Mutating a nanobody against a Desulfobulbaceae BRCT domain protein

The target is a BRCA1 C Terminus (BRCT) domain-containing protein from Desulfobulbaceae, and the sequence used here may be just one domain of it.

Target sequence: MSLTEYFANSENREMIASLLDLGLTIETVVQGNSENNPLEGAIFLFTGSLSQMSRNEAKQLVKDLGGRVVSGLSKKVTHLVAGEKAGSKLKKAAELGVTVVDESAFLRIVGRT

Starting nanobody (VHH), 124 residues: QVQLVESGGGLVQTGDSLRLSCAASGRTYILVAMGWFRQAPGKERELVAAIKVFSGRTYYADFAKGRFTISRDNAKNMLYLRMSSLKPEDTAVYYCAAGTYLPNIYNPEEYDYWGQGTQVTVSS

Here is the predicted structure of the unmutated complex.
Amino acid sequence: MSLTEYFANSENREMIASLLDLGLTIETVVQGNSENNPLEGAIFLFTGSLSQMSRNEAKQLVKDLGGRVVSGLSKKVTHLVAGEKAGSKLKKAAELGVTVVDESAFLRIVGRT
Amino acid sequence: QVQLVESGGGLVQTGDSLRLSCAASGRTYILVAMGWFRQAPGKERELVAAIKVFSGRTYYADFAKGRFTISRDNAKNMLYLRMSSLKPEDTAVYYCAAGTYLPNIYNPEEYDYWGQGTQVTVSS
Repeated sequence: MSLTEYFANSENREMIASLLDLGLTIETVVQGNSENNPLEGAIFLFTGSLSQMSRNEAKQLVKDLGGRVVSGLSKKVTHLVAGEKAGSKLKKAAELGVTVVDESAFLRIVGRT
Repeated sequence: QVQLVESGGGLVQTGDSLRLSCAASGRTYILVAMGWFRQAPGKERELVAAIKVFSGRTYYADFAKGRFTISRDNAKNMLYLRMSSLKPEDTAVYYCAAGTYLPNIYNPEEYDYWGQGTQVTVSS
């Protein structure tokens, strides 16, 4: 059933209206389902290679825990995860005051140690 | 390793205010949340308040709402608990705690690092 079909049914609209009268919103219910996000507010950048998982697996794990993954270094990055061959981004991270973590620290942060 | 050291406890009277401090040192960049727990004699350790390090979102036990405020100073790696309108039932040892992976922020067993505790005694 699509959302359009769901809301076309008058019984479903009355149920939704009743929930809204109790102070519930569709957005509030959805947001409540995400309250257990350990990494909310964290912004990760990966550089170099990891030994315990692929970078795609690591990026997905961060997202599953409520964090964000970006592709470019900036002051907004909370964690630069430096794998093998991390290169020039390490120097720039120090200049920007961005916290650099190695793979072992990353694994602790995501609960894989 | 992360080390946590509490301070600011003491003996106060009903209605008084008190601010607890917690200094974090070591590999603090691995922490995702910090909190205050308390334990009265004969009772289990219970959450007072917690804060997520990166979002700043706060969580409070029901008894703390409206009376206690948790805050964190990122630059100084300090966690604070301001307690107001203190009551004798607030008498407990207060612990600073921090964790690296916290699916349930209310569960003390999920916090990895603990301070030694600071006593708060509220006389009637």

The site on the target takes in much of the helix and loop stretch from Val30 to Ala42, together with Leu65, Thr78, the strand residue His79, Thr99, Val101, and a helical patch of Ala105, Arg108, Ile109 and Val110 followed by Gly111. Numbering is sequential along each chain, with no antibody scheme applied. All structures and binding effects described here are computed, not measured. Each variant is made from and compared with the baseline, the best design up to that point.

1. V32Y/Y101R puts an aromatic ring into CDR1 and a positive charge into CDR3. The starting nanobody has no reliable placement on the target, so neither original residue has assignable contacts. The variant ranks worse and is dropped. Its placement is also uncertain, leaving no structural explanation and no way to separate the two mutations.

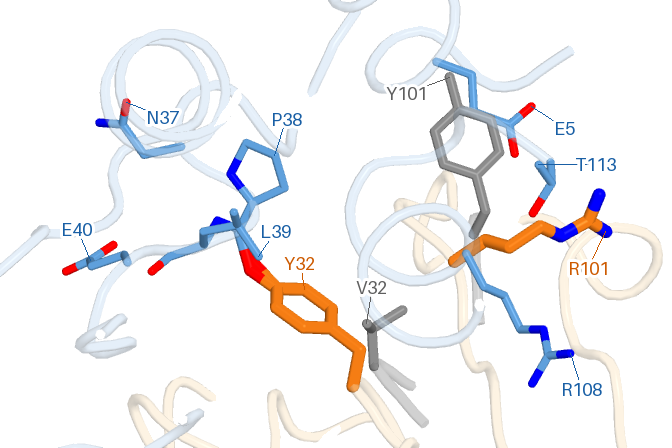
V32Y/Y101R, with old side chains in gray, new ones in orange, and target residues including Pro38, Leu39, Glu40 and Arg108 in blue. Throughout, dashed lines are the polar contacts of just the one model drawn; the text follows the consensus of the predictions, so the two can differ.

2. S55D adds a negative charge to CDR2, replacing a serine whose contacts are likewise undefined. The calculation disfavors it, and Ser55 stays. No dependable pose emerges. Repulsion from the site's acidic residues, such as target Glu40, is only a possibility.

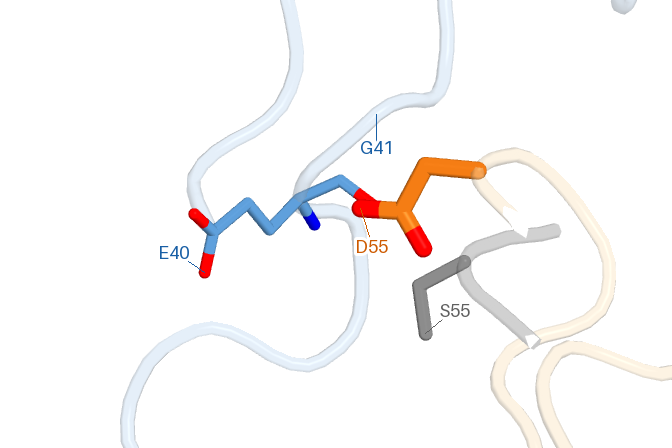
S55D with target Glu40 and Gly41.

3. K52R/V53I makes two conservative changes in CDR2, again at residues with no established contacts. This variant is a better predicted binder and becomes the baseline. The nanobody now has a defined pose, with its Arg52 resting against target Pro38, while Ile53 makes no consistent contact. The flat guanidinium group may suit the proline ring, but Ile53 could also help by shaping the loop.

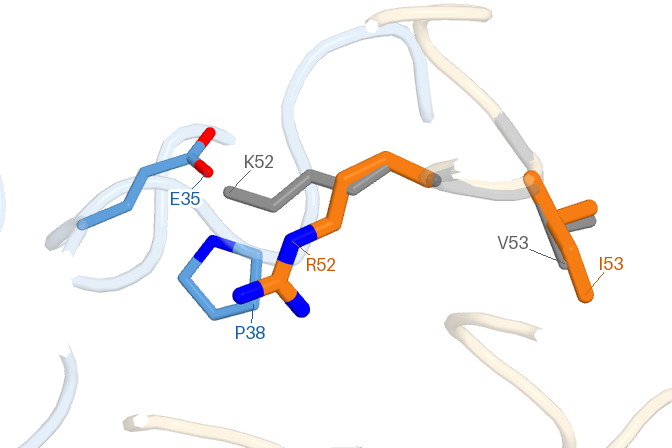
K52R/V53I with target Glu35 and Pro38, the earlier binder superimposed on the variant's pose.

4. Y59F removes the hydroxyl from a CDR2 tyrosine that hydrogen bonds to target Glu35 and lies against it. The modelled interaction is essentially unchanged, and Tyr59 is kept. Phe59 preserves the packing without the hydrogen bond. That bond seems to add little, perhaps because water serves the glutamate equally well.

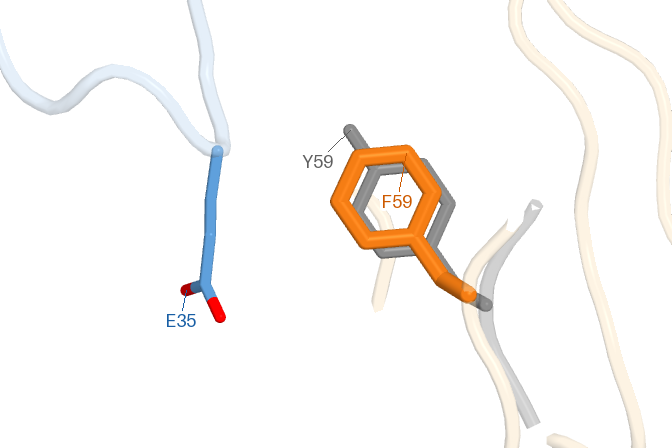
Y59F with target Glu35.

5. R57N/N104R changes CDR2 Arg57, which grazes target Glu35, and CDR3 Asn104, which sits against target Asn33. The pair ranks about level with the baseline and is not adopted. Asn57 hydrogen bonds to target Glu40, whereas Arg104 finds no lasting partner. A gain and a loss may cancel, or neither contact may matter much.

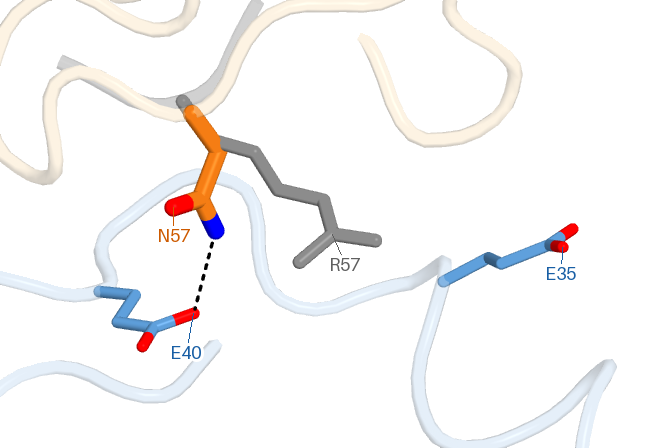
R57N with target Glu35 and Glu40.

6. T100E replaces a CDR3 threonine in light contact with target Arg108 and Ile109. The mutation is computed to be unfavorable and is discarded. The pose becomes uncertain, so no salt bridge to the arginine can be established. One plausible cost is stripping water from a carboxylate beside the target's nonpolar Ile109.

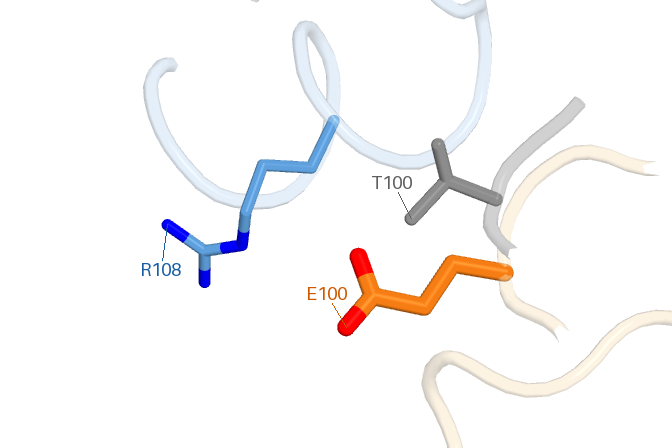
T100E with target Arg108.

7. Y101W enlarges the CDR3 aromatic residue that nestles against target Leu65, Val110 and Gly111. The modelled interaction gets much weaker, so Tyr101 remains. The variant cannot be placed reliably. The indole may be too bulky for this patch, or the tyrosine hydroxyl may matter in a way the contacts do not reveal.

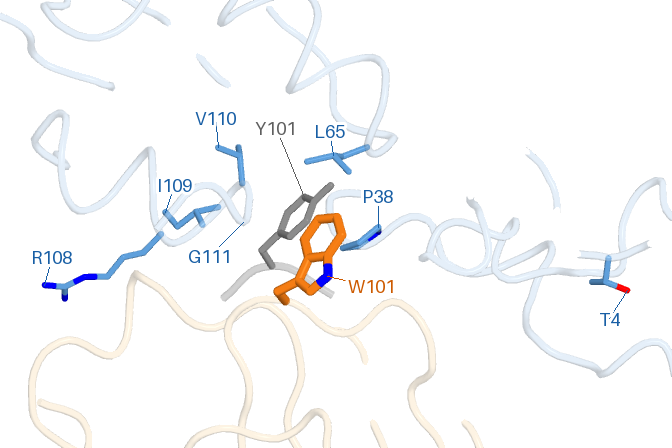
Y101W with target residues including Pro38, Leu65, Val110 and Gly111.

8. L102V shortens a CDR3 residue that has no persistent contact with the target. The calculation favors it, and it joins the baseline. Val102 only brushes target Pro38, but the pose shifts and binder Ile30 loses its packing against target Ala105. These contacts hardly explain the gain. A β-branched residue may restrict the loop to a more suitable shape.

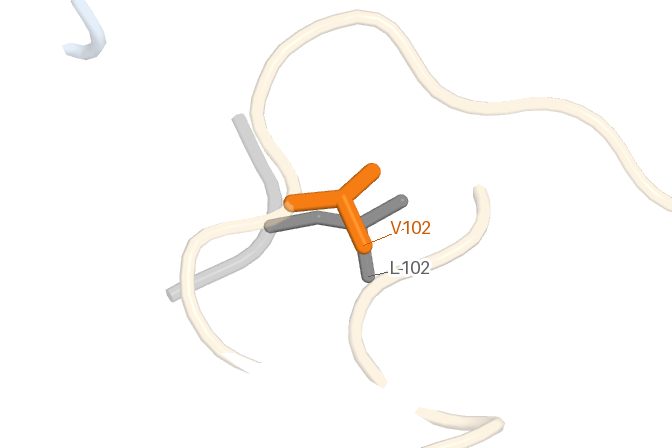
L102V, with no target residue near enough to be drawn.

9. Y113F deletes the hydroxyl of a CDR3 tyrosine that hydrogen bonds to target Arg108. The ranking scarcely moves, and the baseline keeps Tyr113. Phe113 makes only marginal contact with that arginine, and a salt bridge between binder Arg57 and target Glu40 also disappears. Neither polar interaction appears essential.

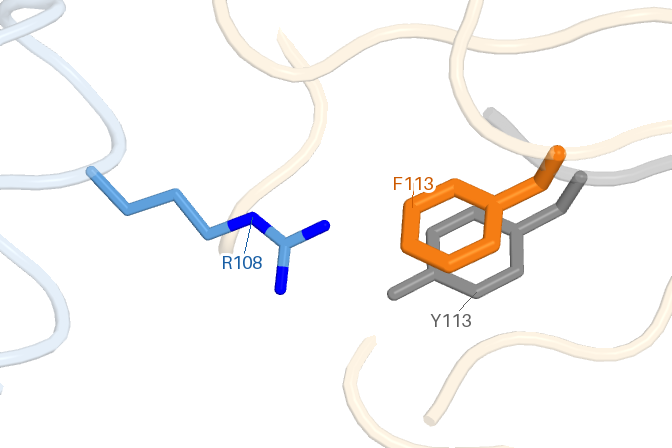
Y113F with target Arg108.

10. T100I puts a larger, nonpolar side chain in place of the threonine that skims target Arg108 and Ile109. The modelled interaction gets stronger, and the mutation is carried forward. Ile100 packs against both residues, although binder Tyr113 loses its hydrogen bond to Arg108. Isoleucine keeps threonine's β-branching while adding hydrocarbon surface, which probably suits Ile109 and the aliphatic stem of the arginine.

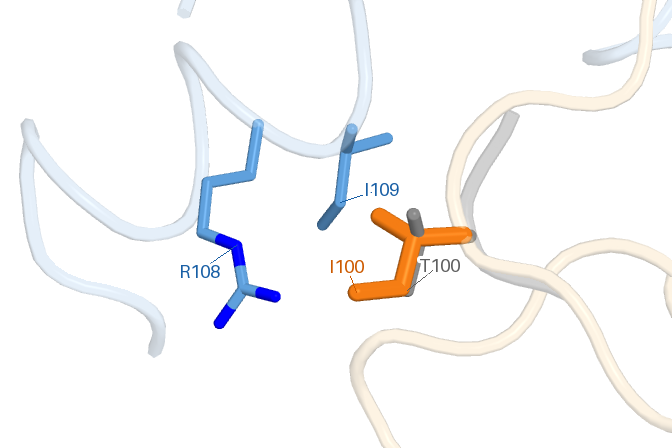
T100I with target Arg108 and Ile109.

11. I100L moves the branch point of the side chain now lying against target Arg108 and Ile109. The result is a far poorer predicted binder, and Ile100 stays. No trustworthy pose remains. Since the two residues are isomers of similar hydrophobicity, shape or backbone preference is the likely difference.

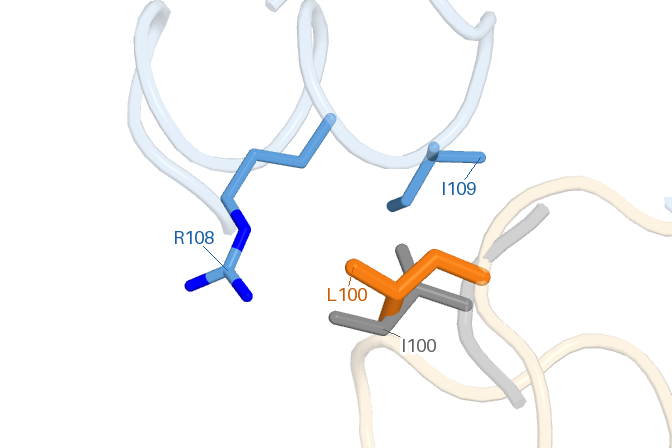
I100L with target Arg108 and Ile109.

12. P103S replaces a CDR3 proline that only just reaches target Glu35 and Asn36. It is strongly disfavored by the calculation and is set aside. The nanobody loses its defined placement. Such faint contacts seem insufficient to explain so large an effect, suggesting that the proline's main role is to hold the loop in shape.

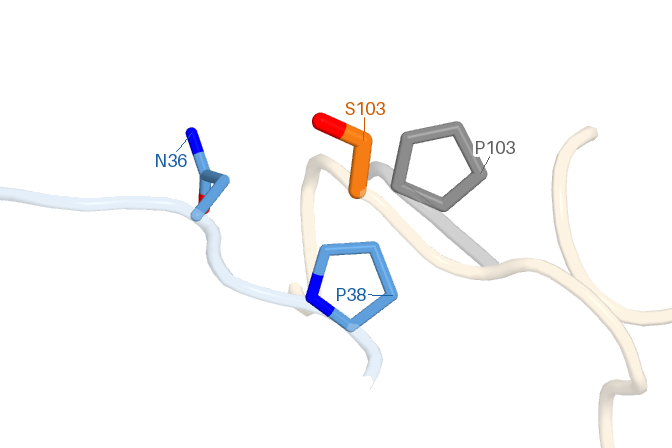
P103S with target Asn36 and Pro38.

13. Y29E/V32M alters two CDR1 residues: Tyr29 lies against target Thr99 and Val101, and Val32 lightly touches target Pro38, Leu39 and Ile109. The variant ranks far better and becomes the baseline. Glu29 stays against Thr99 and makes a backbone hydrogen bond with target His79, while Met32 packs against Leu39, His79 and Ile109. Elsewhere, binder Tyr101 gains packing with target Pro38, and binder Tyr113 recovers its hydrogen bond to target Arg108. The long, flexible methionine plausibly fills space that valine leaves open, though the credit cannot be divided between the mutations.

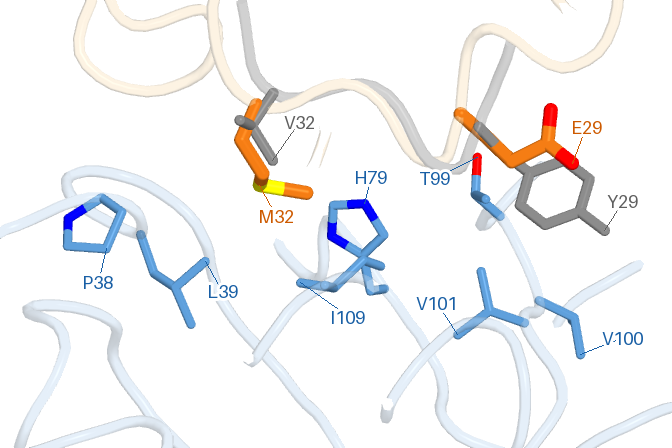
Y29E/V32M with target residues including Leu39, His79, Thr99, Val101 and Ile109.

14. R52D/Y101F reverses the charge of the CDR2 residue resting on target Pro38 and removes the hydroxyl from the tyrosine that contacts target Pro38, Leu65, Val110 and Gly111. Together they are computed to be highly unfavorable, and neither is kept. The pose is no longer reliable. A short aspartate may lose the proline contact and repel nearby target glutamates, but the missing hydroxyl could also be responsible.

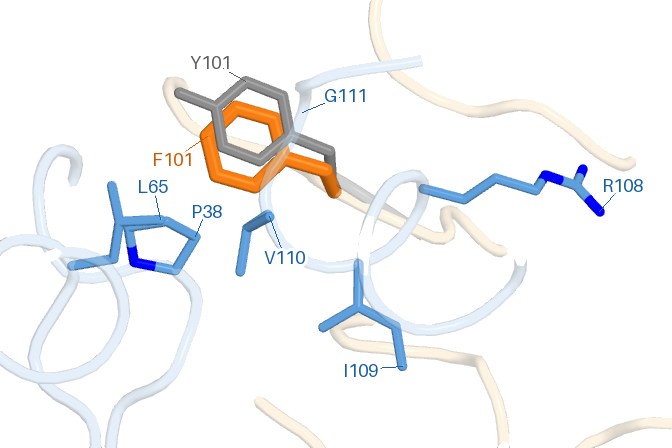
Y101F, superimposed on the earlier design's pose, with target residues including Pro38, Leu65, Val110 and Gly111.

15. I100S/Y106R changes two CDR3 residues, Ile100 against target Arg108 and Ile109, and Tyr106 against target Glu35. Predicted binding is about the same, so the baseline stands. Ser100 retains only the Arg108 contact, and Arg106 forms a salt bridge with Glu35. Binder Ile30 and Tyr101 gain packing with target Ala105 and Ile109 respectively, and binder Arg57 hydrogen bonds to the backbone of target Ser34. Meanwhile, the hydrogen bonds from binder Glu29 and Tyr113 are lost, as is the contact of Tyr101 with target Pro38. The salt bridge may offset reduced packing, but so much rearrangement obscures the individual effects.

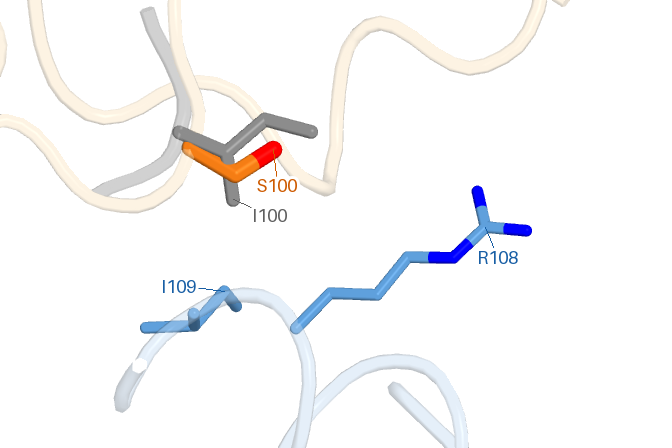
I100S with target Arg108 and Ile109.

16. E29D shortens the CDR1 residue that contacts target Thr99 and makes a backbone hydrogen bond with target His79. The calculation is indifferent, and Glu29 is retained. Asp29 keeps both interactions, binder Ile30 gains contact with target Ile109, and binder Arg27 is no longer close to the like charge of target Arg108. The exact length of the acidic side chain seems unimportant.

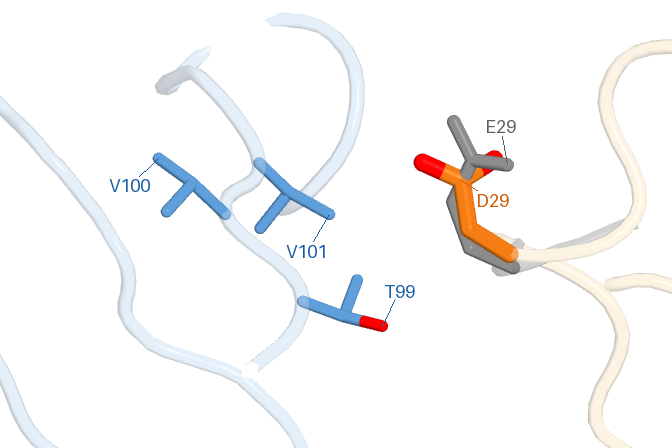
E29D with target Thr99, Val100 and Val101.

17. R27G/Y59R removes the CDR1 arginine near target Arg108 and replaces Tyr59, which by now only grazes target Ser34 and Glu40. The variant ranks about the same and is not carried forward. Gly27 has no stable contact, while Arg59 forms a salt bridge with target Glu35. Binder Ile30 and Arg57 gain packing against target Ile109 and Glu40 respectively. The charge pairing looks better, but solvent may screen these interactions, or glycine's flexibility may offset a gain.

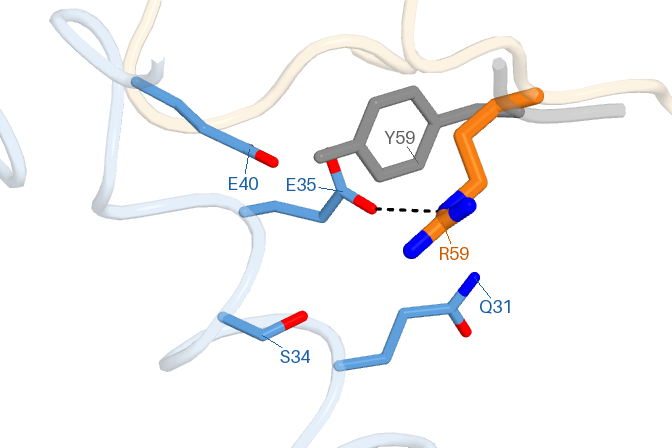
Y59R with target Gln31, Ser34, Glu35 and Glu40.

18. Y59S takes away the ring that brushes target Ser34 and Glu40. The modelled interaction holds roughly steady, and the baseline is unchanged. Ser59 makes no sustained contact, while binder Arg57 settles against Glu40. With phenylalanine and arginine also tolerated, this position appears peripheral.

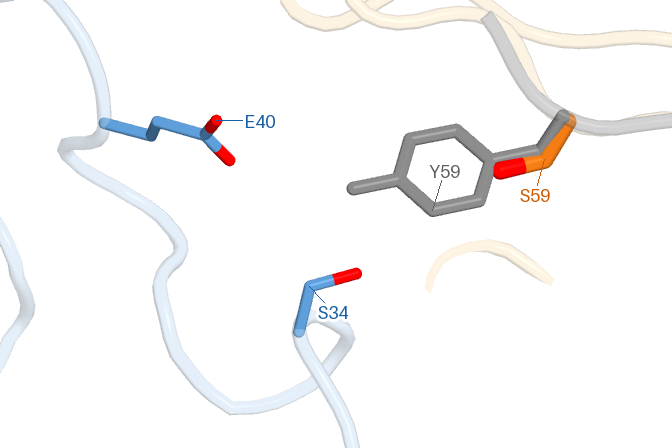
Y59S with target Ser34 and Glu40.

The best design overall is variant 13, which carries Y29E/V32M/K52R/V53I/T100I/L102V. It ranks far better than the starting nanobody, and its interface is predicted with confidence.

Final sequence: QVQLVESGGGLVQTGDSLRLSCAASGRTEILMAMGWFRQAPGKERELVAAIRIFSGRTYYADFAKGRFTISRDNAKNMLYLRMSSLKPEDTAVYYCAAGIYVPNIYNPEEYDYWGQGTQVTVSS

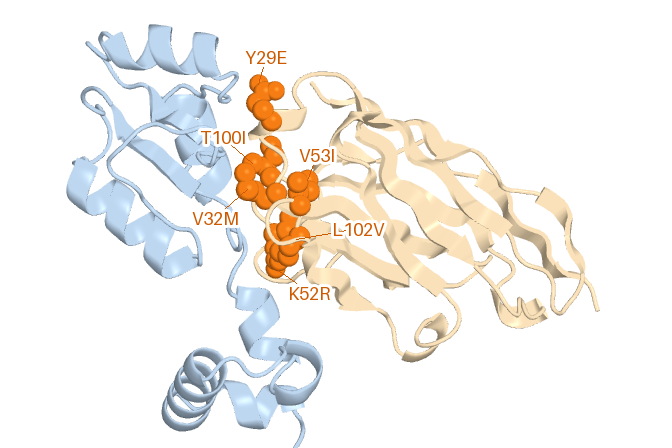
The whole final complex, with the target in pale blue, the binder in pale orange, and side chains that differ from the start as orange spheres.

For this target, the predictions favor closely fitted, largely nonpolar packing. In CDR3, that means Ile100 against target Arg108 and Ile109, and Tyr101 against target Pro38, Leu65, Val110 and Gly111, with binder Val102 and Pro103 probably setting the loop's shape. In CDR1, they favor the combination of Met32, reaching target Leu39, His79 and Ile109, with Glu29 or Asp29 beside target Thr99 and His79. In CDR2, Arg52, introduced together with Ile53, covers target Pro38. Binder Phe54, never mutated, lies against target Gly41, Ala42, Thr78 and His79, and binder Ser55 shares a backbone-to-backbone hydrogen bond with target Glu40.

The predictions are largely indifferent to the hydroxyls of binder Tyr59 and Tyr113, and neither variant that adds a salt bridge to target Glu35 shows a net gain. On the binder, they argue against aspartate at 55, glutamate or leucine at 100, tryptophan at 101, serine in place of Pro103, and the pairs V32Y/Y101R and R52D/Y101F. Around the central CDR3 contacts, even a chemically conservative mutation can carry a large predicted cost.